# Designing a minibinder against TonB

The target was the energy transducer TonB from Sphingomonadaceae.

Target sequence: MMKARHYYLSAIAALGALGIASPGQAADAAFEAKVVKLVTAFYSYPRSAELRQEEGRARVRIVIAGSGKPVSIELVESTGSQILDREAVRIPTKVGTYPAPPGGSAYTIIVPIRWKIS

Starting binder sequence: MSEEERLIKEFKENHAKASELKDLIMEKLAEDPEYKKNPEVQKLSEEAERLRSQIAHAYADDKYKEAIELQKKLIETYKKILEIVGQ

Modelled complex:
């Protein structure tokens, strides 16, 4: 069985919604959790980076159209590793199609992805 | 391995298989772009898009068995496209 790899989700977006949730903010938080769940499903540690003990945290901005199609995926915080940075963009791309955002219009989310040797 | 862990593993395996088929379809369409105009290829491609959306919703809602069944339909749809464009 492959050893699980850590990834880290930014609590900023999710935790910030607690305690002041309006119906729109609750729907946003639920949608963001679904996006994170899908990104988590496709997390991988590139073998070359793992063998070199490269670690880091990326932040990736994903713009999701009302249809669920990702129309922009942009690295906004580098891990310091070219290999991990490439993987940080590849993971949300590999998800393919996301759930449709609330409200039916484009939705922007920033997702952190962390690689740590455990 | 828990039932859930087994289902998530199966989901990931099916996702990889579907991705391989999609990549092959894209390769064939790059080799012969006239297939993009084929009405049956267009119909099957639209069906694949609908299935991908349904799979995303099912997985995100923890409906793993449903997501896996939809993945099987997606793989079947991709194979039908390949039967056309692989000629």
């Amino acid at each position: 069985m492959m050893k699980a790899r850590h990834y880290y989700l930014s609590a900023i977006a999710a935790l910030g919604a607690l305690g002041i949730a309006s119906p729109g903010q609750a729907a946003d938080a639920a949608f963001e959790a679904k996006v994170v769940k899908l990104v988590t499903a496709f997390y991988s540690y590139p073998r070359s980076a793992e063998l070199r003990q490269e670690e880091g945290r990326a932040r990736v901005r994903i713009v999701i159209a009302g249809s669920g199609k990702p129309v922009s995926i942009e690295l906004v915080e580098s891990t310091g590793s070219q290999i991990l940075d490439r993987e940080a963009v590849r993971i949300p791309t590999k998800v393919g199609t996301y759930p449709a955002p609330p409200g039916g219009s484009a939705y922007t989310i920033i997702v952190p992805i962390r690689w740590k040797i455990s | 391995m828990s039932e859930e862990e087994r289902l998530i593993k199966e989901f990931k395996e099916n996702h990889a298989k579907a991705s391989e088929l999609k990549d092959l379809i894209m390769e064939k369409l790059a080799e012969d772009p006239e297939y993009k105009k084929n009405p049956e290829v267009q119909k099957l491609s639209e069906e694949a898009e609908r299935l991908r959306s349904q799979i995303a919703h099912a997985y995100a809602d923890d409906k793993y068995k449903e997501a896996i069944e939809l993945q099987k339909k997606l793989i079947e749809t991709y194979k039908k496209i390949l039967e056309i464009v692989g000629q």

All structures and binding outcomes described here were predicted by computation rather than measured.

## The loop around TonB Thr97 and Pro99

The first candidate, with phenylalanine in place of the binder's Arg52, was predicted to be very harmful. Arginine had only grazed TonB Thr97, and the variant could not be placed reliably on the target. A rigid ring may fit poorly beside this loop.

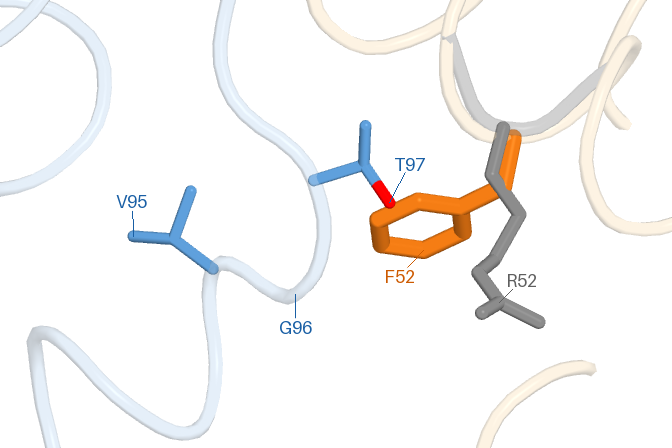
Phenylalanine in place of Arg52, overlaid on the parent's pose near TonB Val95, Gly96 and Thr97, with the old side chain gray, the new orange and the target blue. The close-ups each come from a single predicted structure, whose polar contacts are dashed; the discussion ignores those that don't recur across predictions.

Aspartate in place of the binder's Ser53 was also predicted to do great harm. Serine had lightly touched TonB Thr97, and no dependable complex emerged with aspartate, perhaps because a charge so near the loop is costly to shield from water.

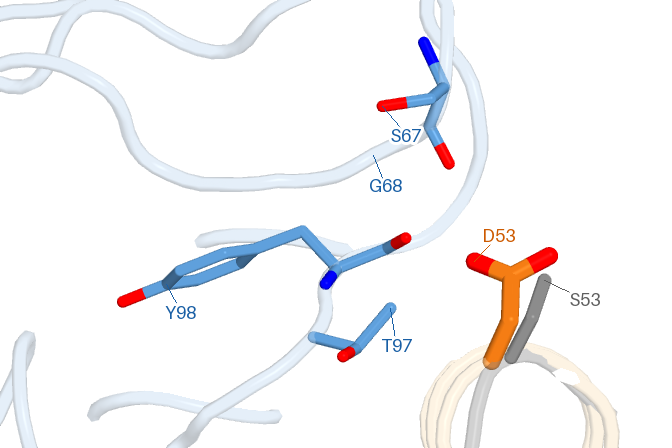
Aspartate in place of Ser53, overlaid on the parent's pose near TonB Ser67, Thr97 and Tyr98.

Serine in place of the binder's His57 was predicted to be very helpful, and this candidate became the parent. Histidine, on helix 3, had rested against TonB Pro99 and hydrogen-bonded to the backbone of TonB Ala100. Serine hardly reached the proline, but the binder's His15 gained packing against TonB Val95. The smaller side chain may have let the binder settle better overall.

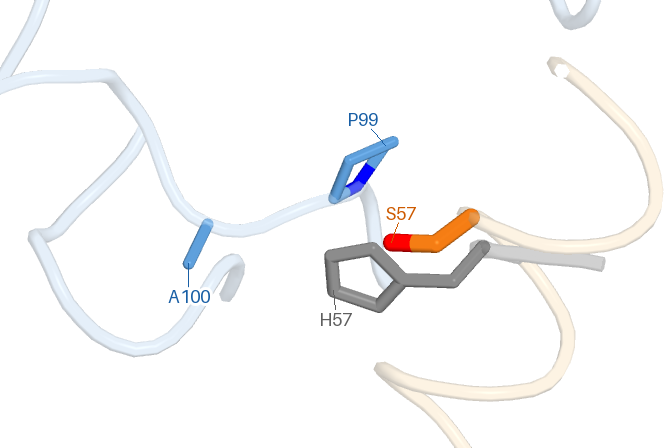
Serine in place of His57, beside TonB Pro99 and Ala100.

## The helical face from TonB Lys34 to Phe42

Phenylalanine in place of Ser53, leucine in place of Tyr59 and tyrosine in place of Ala60, all on binder helix 3, were together predicted to be very harmful. Tyr59 had covered TonB Lys37, Leu38 and Ala41, while Ala60 lay against TonB Lys34. The binder's placement became uncertain, and no single change could be blamed.

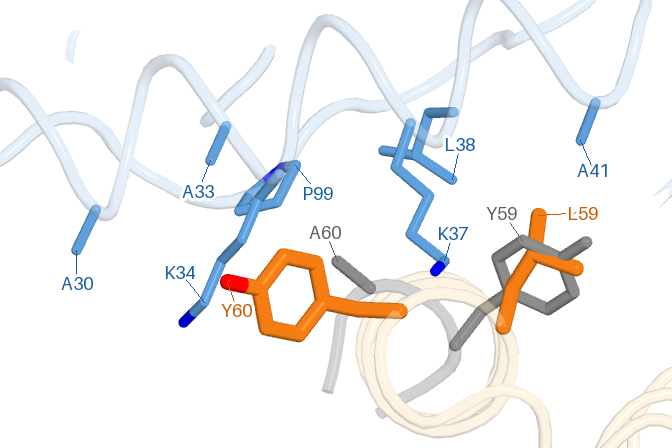
Leucine in place of Tyr59 and tyrosine in place of Ala60, near TonB Lys34, Lys37, Leu38 and Ala41.

A binder with isoleucine in place of Phe11, phenylalanine in place of His15 and leucine in place of Tyr59 was predicted to suffer severe harm. No reliable complex was found. His15, on helix 1, had packed against TonB Phe42 and Val95 and hydrogen-bonded to the backbone of TonB Lys94. Phenylalanine cannot make that bond, though the other changes may also have mattered.

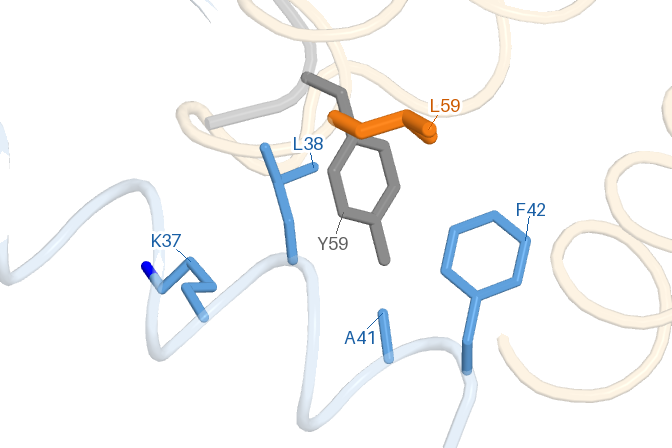
Leucine in place of Tyr59, near TonB Lys37, Leu38, Ala41 and Phe42.

Great harm was predicted for tryptophan in place of the binder's Phe11, lysine in place of Ser57 and glutamine in place of Tyr64. Tryptophan gained packing on TonB Leu38, Ala41 and Phe42. However, the new lysine brought a like charge near TonB Lys34, and glutamine lost tyrosine's hydrogen bond to TonB Lys37. These costs plausibly outweighed the added packing.

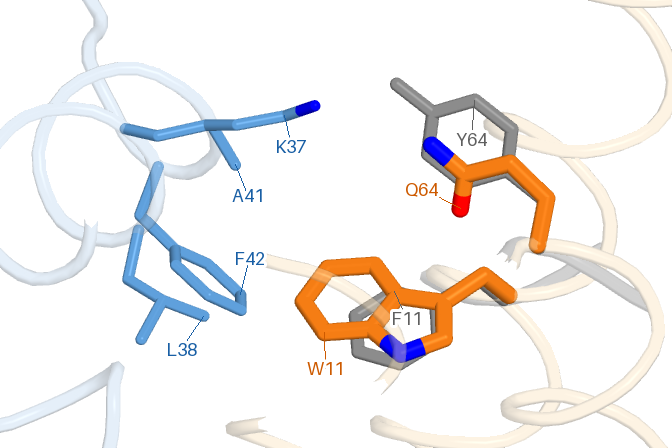
Tryptophan in place of Phe11 and glutamine in place of Tyr64, near TonB Lys37, Leu38, Ala41 and Phe42.

The next candidate combined phenylalanine in place of the binder's Ala56, alanine in place of Tyr59 and glutamate in place of Ala60, a set predicted to be very harmful. The new ring reached TonB Lys34 and Leu38, but the broad packing of Tyr59 vanished. The binder shifted, losing hydrogen bonds from His15 to TonB Lys94 and from Arg52 to TonB Thr97.

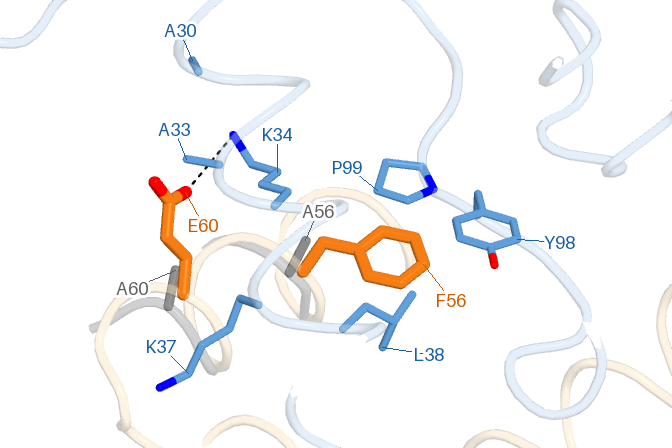
Phenylalanine in place of Ala56 and glutamate in place of Ala60, near TonB Lys34, Leu38 and Tyr98, with the parent overlaid on the new pose.

Glutamate in place of the binder's Ala60, tyrosine in place of Asp61 and methionine in place of Asp62 were jointly predicted to be severely harmful. The aspartates had formed salt bridges with TonB Lys34 and Lys37, respectively, which their neutral replacements cannot do. The variant had no well-defined position on the target.

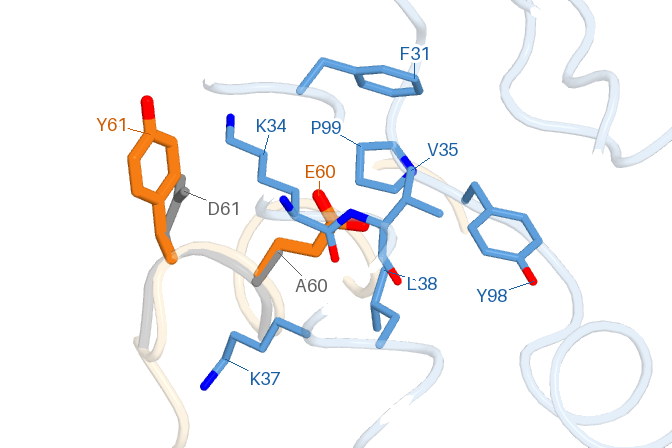
Glutamate in place of Ala60 and tyrosine in place of Asp61, overlaid on the parent's pose near TonB Phe31, Lys34 and Lys37.

## Between the TonB helices and loop

On its own, glutamine in place of the binder's His15 was predicted to be very harmful. It still lay against TonB Phe42 but lost the contacts with TonB Val95 and Lys94. The binder's Arg52 switched its hydrogen bond to that lysine's backbone, and its Lys12 let go of TonB Ala41. Histidine's ring probably helped position helix 1.

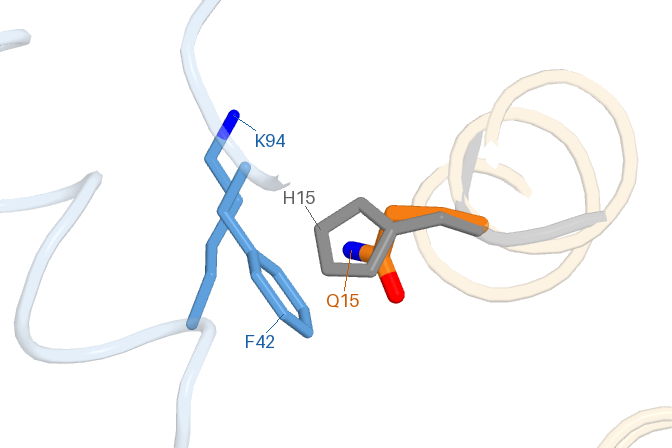
Glutamine in place of His15, near TonB Phe42 and Lys94, with the parent overlaid on the new pose.

With methionine in place of the binder's Ser53, tyrosine in place of Ala56 and valine in place of Ser57, the predicted harm was large. All three small residues had faced the TonB loop, with Ala56 tucked against its Tyr98 and Pro99. Crowding could explain why no convincing complex emerged.

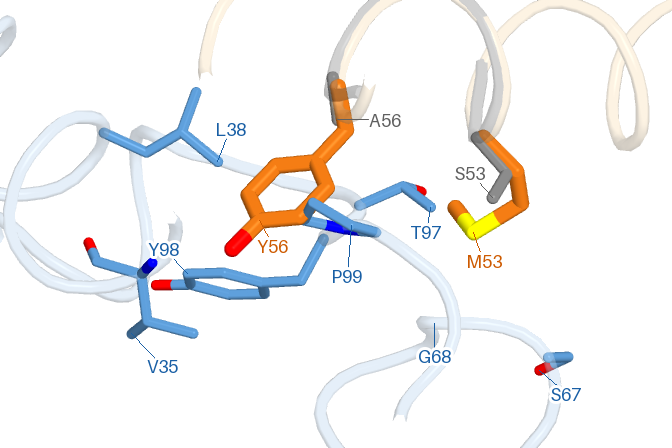
Tyrosine in place of Ala56 and methionine in place of Ser53, overlaid on the parent's pose near TonB Leu38, Thr97, Tyr98 and Pro99.

Glutamate in place of the binder's Ala60, this time alone, was predicted to be very harmful. Alanine had sat against TonB Lys34, and although glutamate could in principle pair with lysine, the binder's placement became unreliable. Space may matter more than charge here.

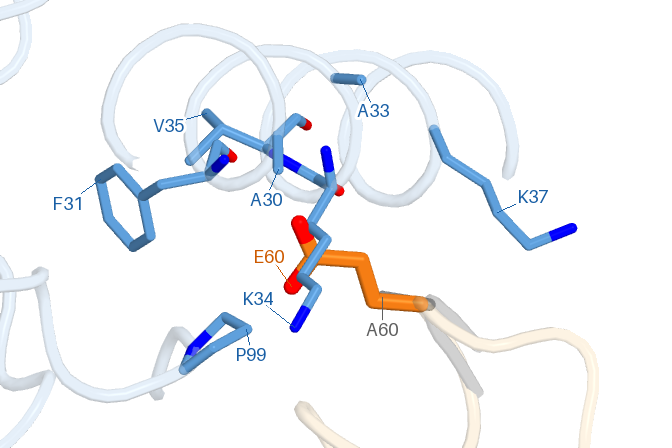
Glutamate in place of Ala60, overlaid on the parent's pose near TonB Ala33, Lys34 and Lys37.

Valine in place of the binder's Ala56 was predicted to do severe harm. Its packing moved from TonB Tyr98 and Pro99 to TonB Leu38 and Val95. Meanwhile, the binder's His15 lost TonB Val95 and its Arg52 lost TonB Thr97, suggesting that even a small branched side chain disturbed the fit.

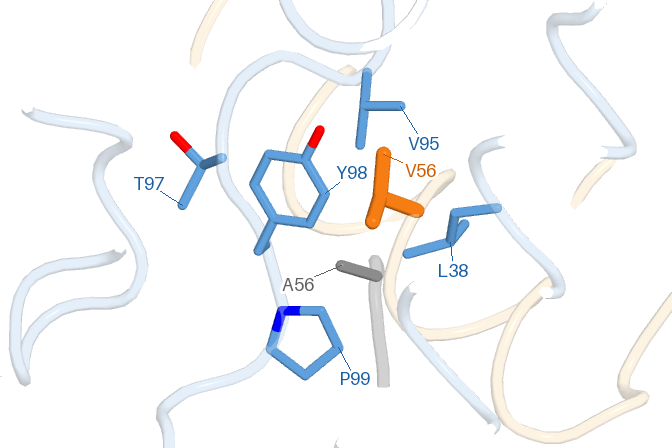
Valine in place of Ala56, among TonB Leu38, Val95, Tyr98 and Pro99.

Alanine in place of the binder's Arg52, phenylalanine in place of Tyr59 and isoleucine in place of Val85 were together predicted to be helpful, and all joined Ser57 in the new parent. Ala52 still packed against TonB Thr97, without arginine's hydrogen bond. Phe59 kept the ring's contacts with TonB Lys37, Leu38 and Ala41, so the hydroxyl appeared dispensable. The binder's Ile85 made no lasting target contact, while its Ser57 gained packing on TonB Pro99. Which change brought the benefit was unresolved.

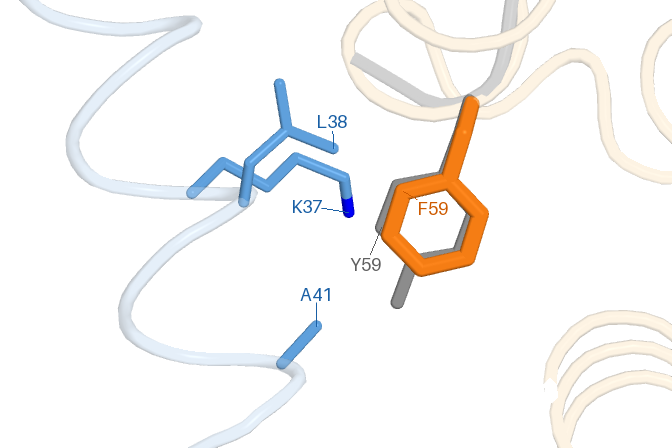
Phenylalanine in place of Tyr59, beside TonB Lys37, Leu38 and Ala41.

## Binder helix 3 and the rest of the bundle

Phenylalanine in place of the binder's Ala60 was predicted to be very harmful. In this parent, alanine nestled against both Lys34 and Leu38 of TonB. The variant gave no trustworthy complex, probably because the ring lacked room.

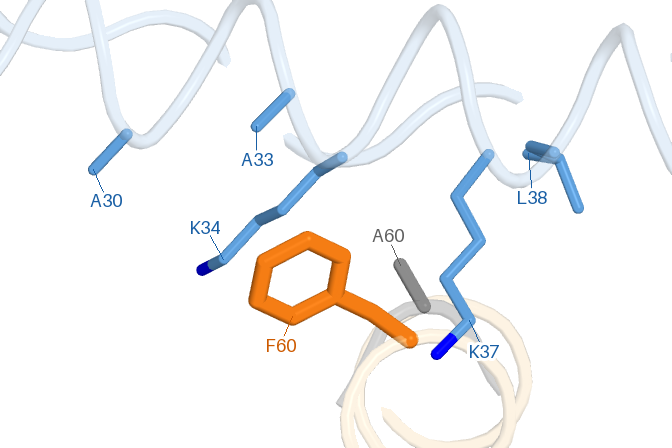
Phenylalanine in place of Ala60, near TonB Lys34, Lys37 and Leu38.

Severe harm was predicted for isoleucine in place of the binder's Ala56, glycine in place of Asp62 and proline in place of Tyr64. Isoleucine touched more of the target, but the binder's Ser53 lost the hydrogen bonds it made in the parent to the backbone of TonB Tyr98 and Ala100. TonB Lys37 also lost its salt bridge from Asp62 and its hydrogen bond from Tyr64.

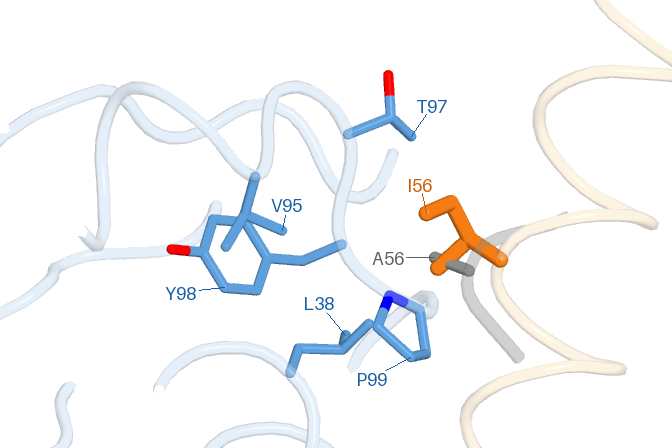
Isoleucine in place of Ala56, among TonB Leu38, Thr97, Tyr98 and Pro99.

Asparagine in place of the binder's Ala60 was predicted to be highly harmful. Alanine's fit against TonB Lys34 and Leu38 gave way to an uncertain placement. Since charged, aromatic and neutral polar replacements all fared badly, size was the likeliest shared cause.

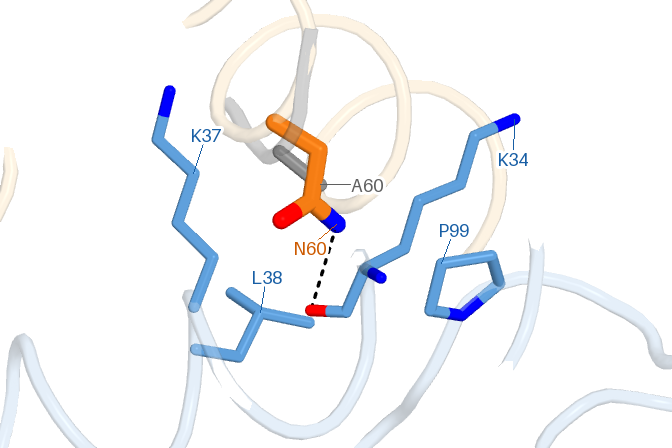
Asparagine in place of Ala60, near TonB Lys34, Lys37, Leu38 and Pro99.

Lysine in place of the binder's Leu24, tyrosine in place of Leu29 and aspartate in place of Asn38 were predicted to be harmless, but brought no clear gain and were not kept. None of these positions steadily touched TonB before or after.

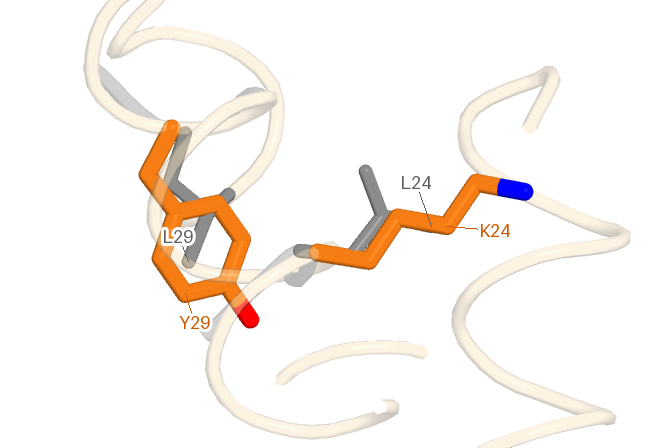
Lysine in place of Leu24 and tyrosine in place of Leu29, with no TonB residue near enough to draw.

Lysine in place of the binder's Glu49, glycine in place of Ala56 and serine in place of Asp61 were together predicted to be very harmful. Position 49 stayed clear of the target. Glycine gave up alanine's packing on TonB Tyr98 and Pro99, serine lost the salt bridge to TonB Lys34, and the binder's Phe59 slipped off TonB Lys37. Glycine may also have loosened the helix.

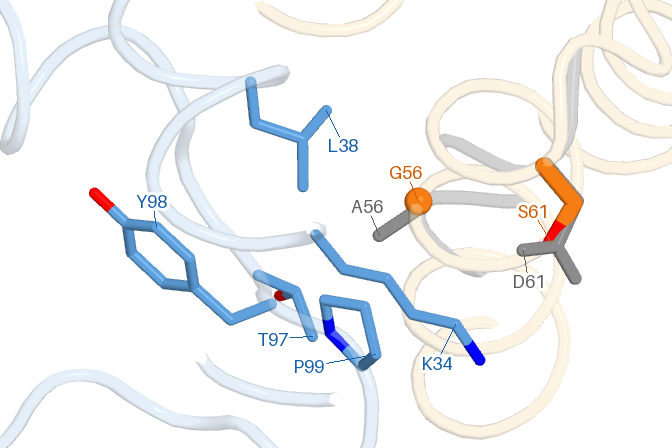
Glycine in place of Ala56 and serine in place of Asp61, near TonB Lys34, Leu38, Tyr98 and Pro99.

## The whole interface

The best design carried Ala52, Ser57, Phe59 and Ile85, a combination predicted to be very helpful relative to the start.

Final binder sequence: MSEEERLIKEFKENHAKASELKDLIMEKLAEDPEYKKNPEVQKLSEEAERLASQIASAFADDKYKEAIELQKKLIETYKKILEIIGQ

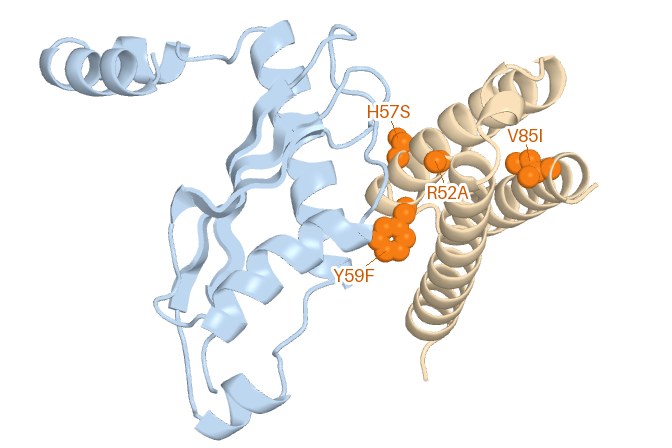
The final complex, with TonB pale blue, the binder pale orange and the side chains that differ from the start as orange spheres.

The predictions favored a row of small side chains on binder helix 3: alanine at 56 against TonB Tyr98 and Pro99, alanine at 60 against TonB Lys34 and Leu38, serine at 53 bonding to the loop's backbone, and serine at 57 beside TonB Pro99. An aromatic ring at binder position 59 covered TonB Lys37, Leu38 and Ala41, although it was never changed alone.

On helix 1, they favored histidine at 15, which combined packing on TonB Phe42 and Val95 with a hydrogen bond to the backbone of TonB Lys94. The best binder also kept Lys12 bonded to the backbone of TonB Ala41, Asp61 paired with TonB Lys34, and Asp62 and Tyr64 engaging TonB Lys37, though none was tested singly.

The predictions argued against enlarging binder position 56 or 60, and against phenylalanine at 52 or aspartate at 53. More tentatively, they disfavored removing the acidic partners of the TonB lysines or placing a positive charge beside them.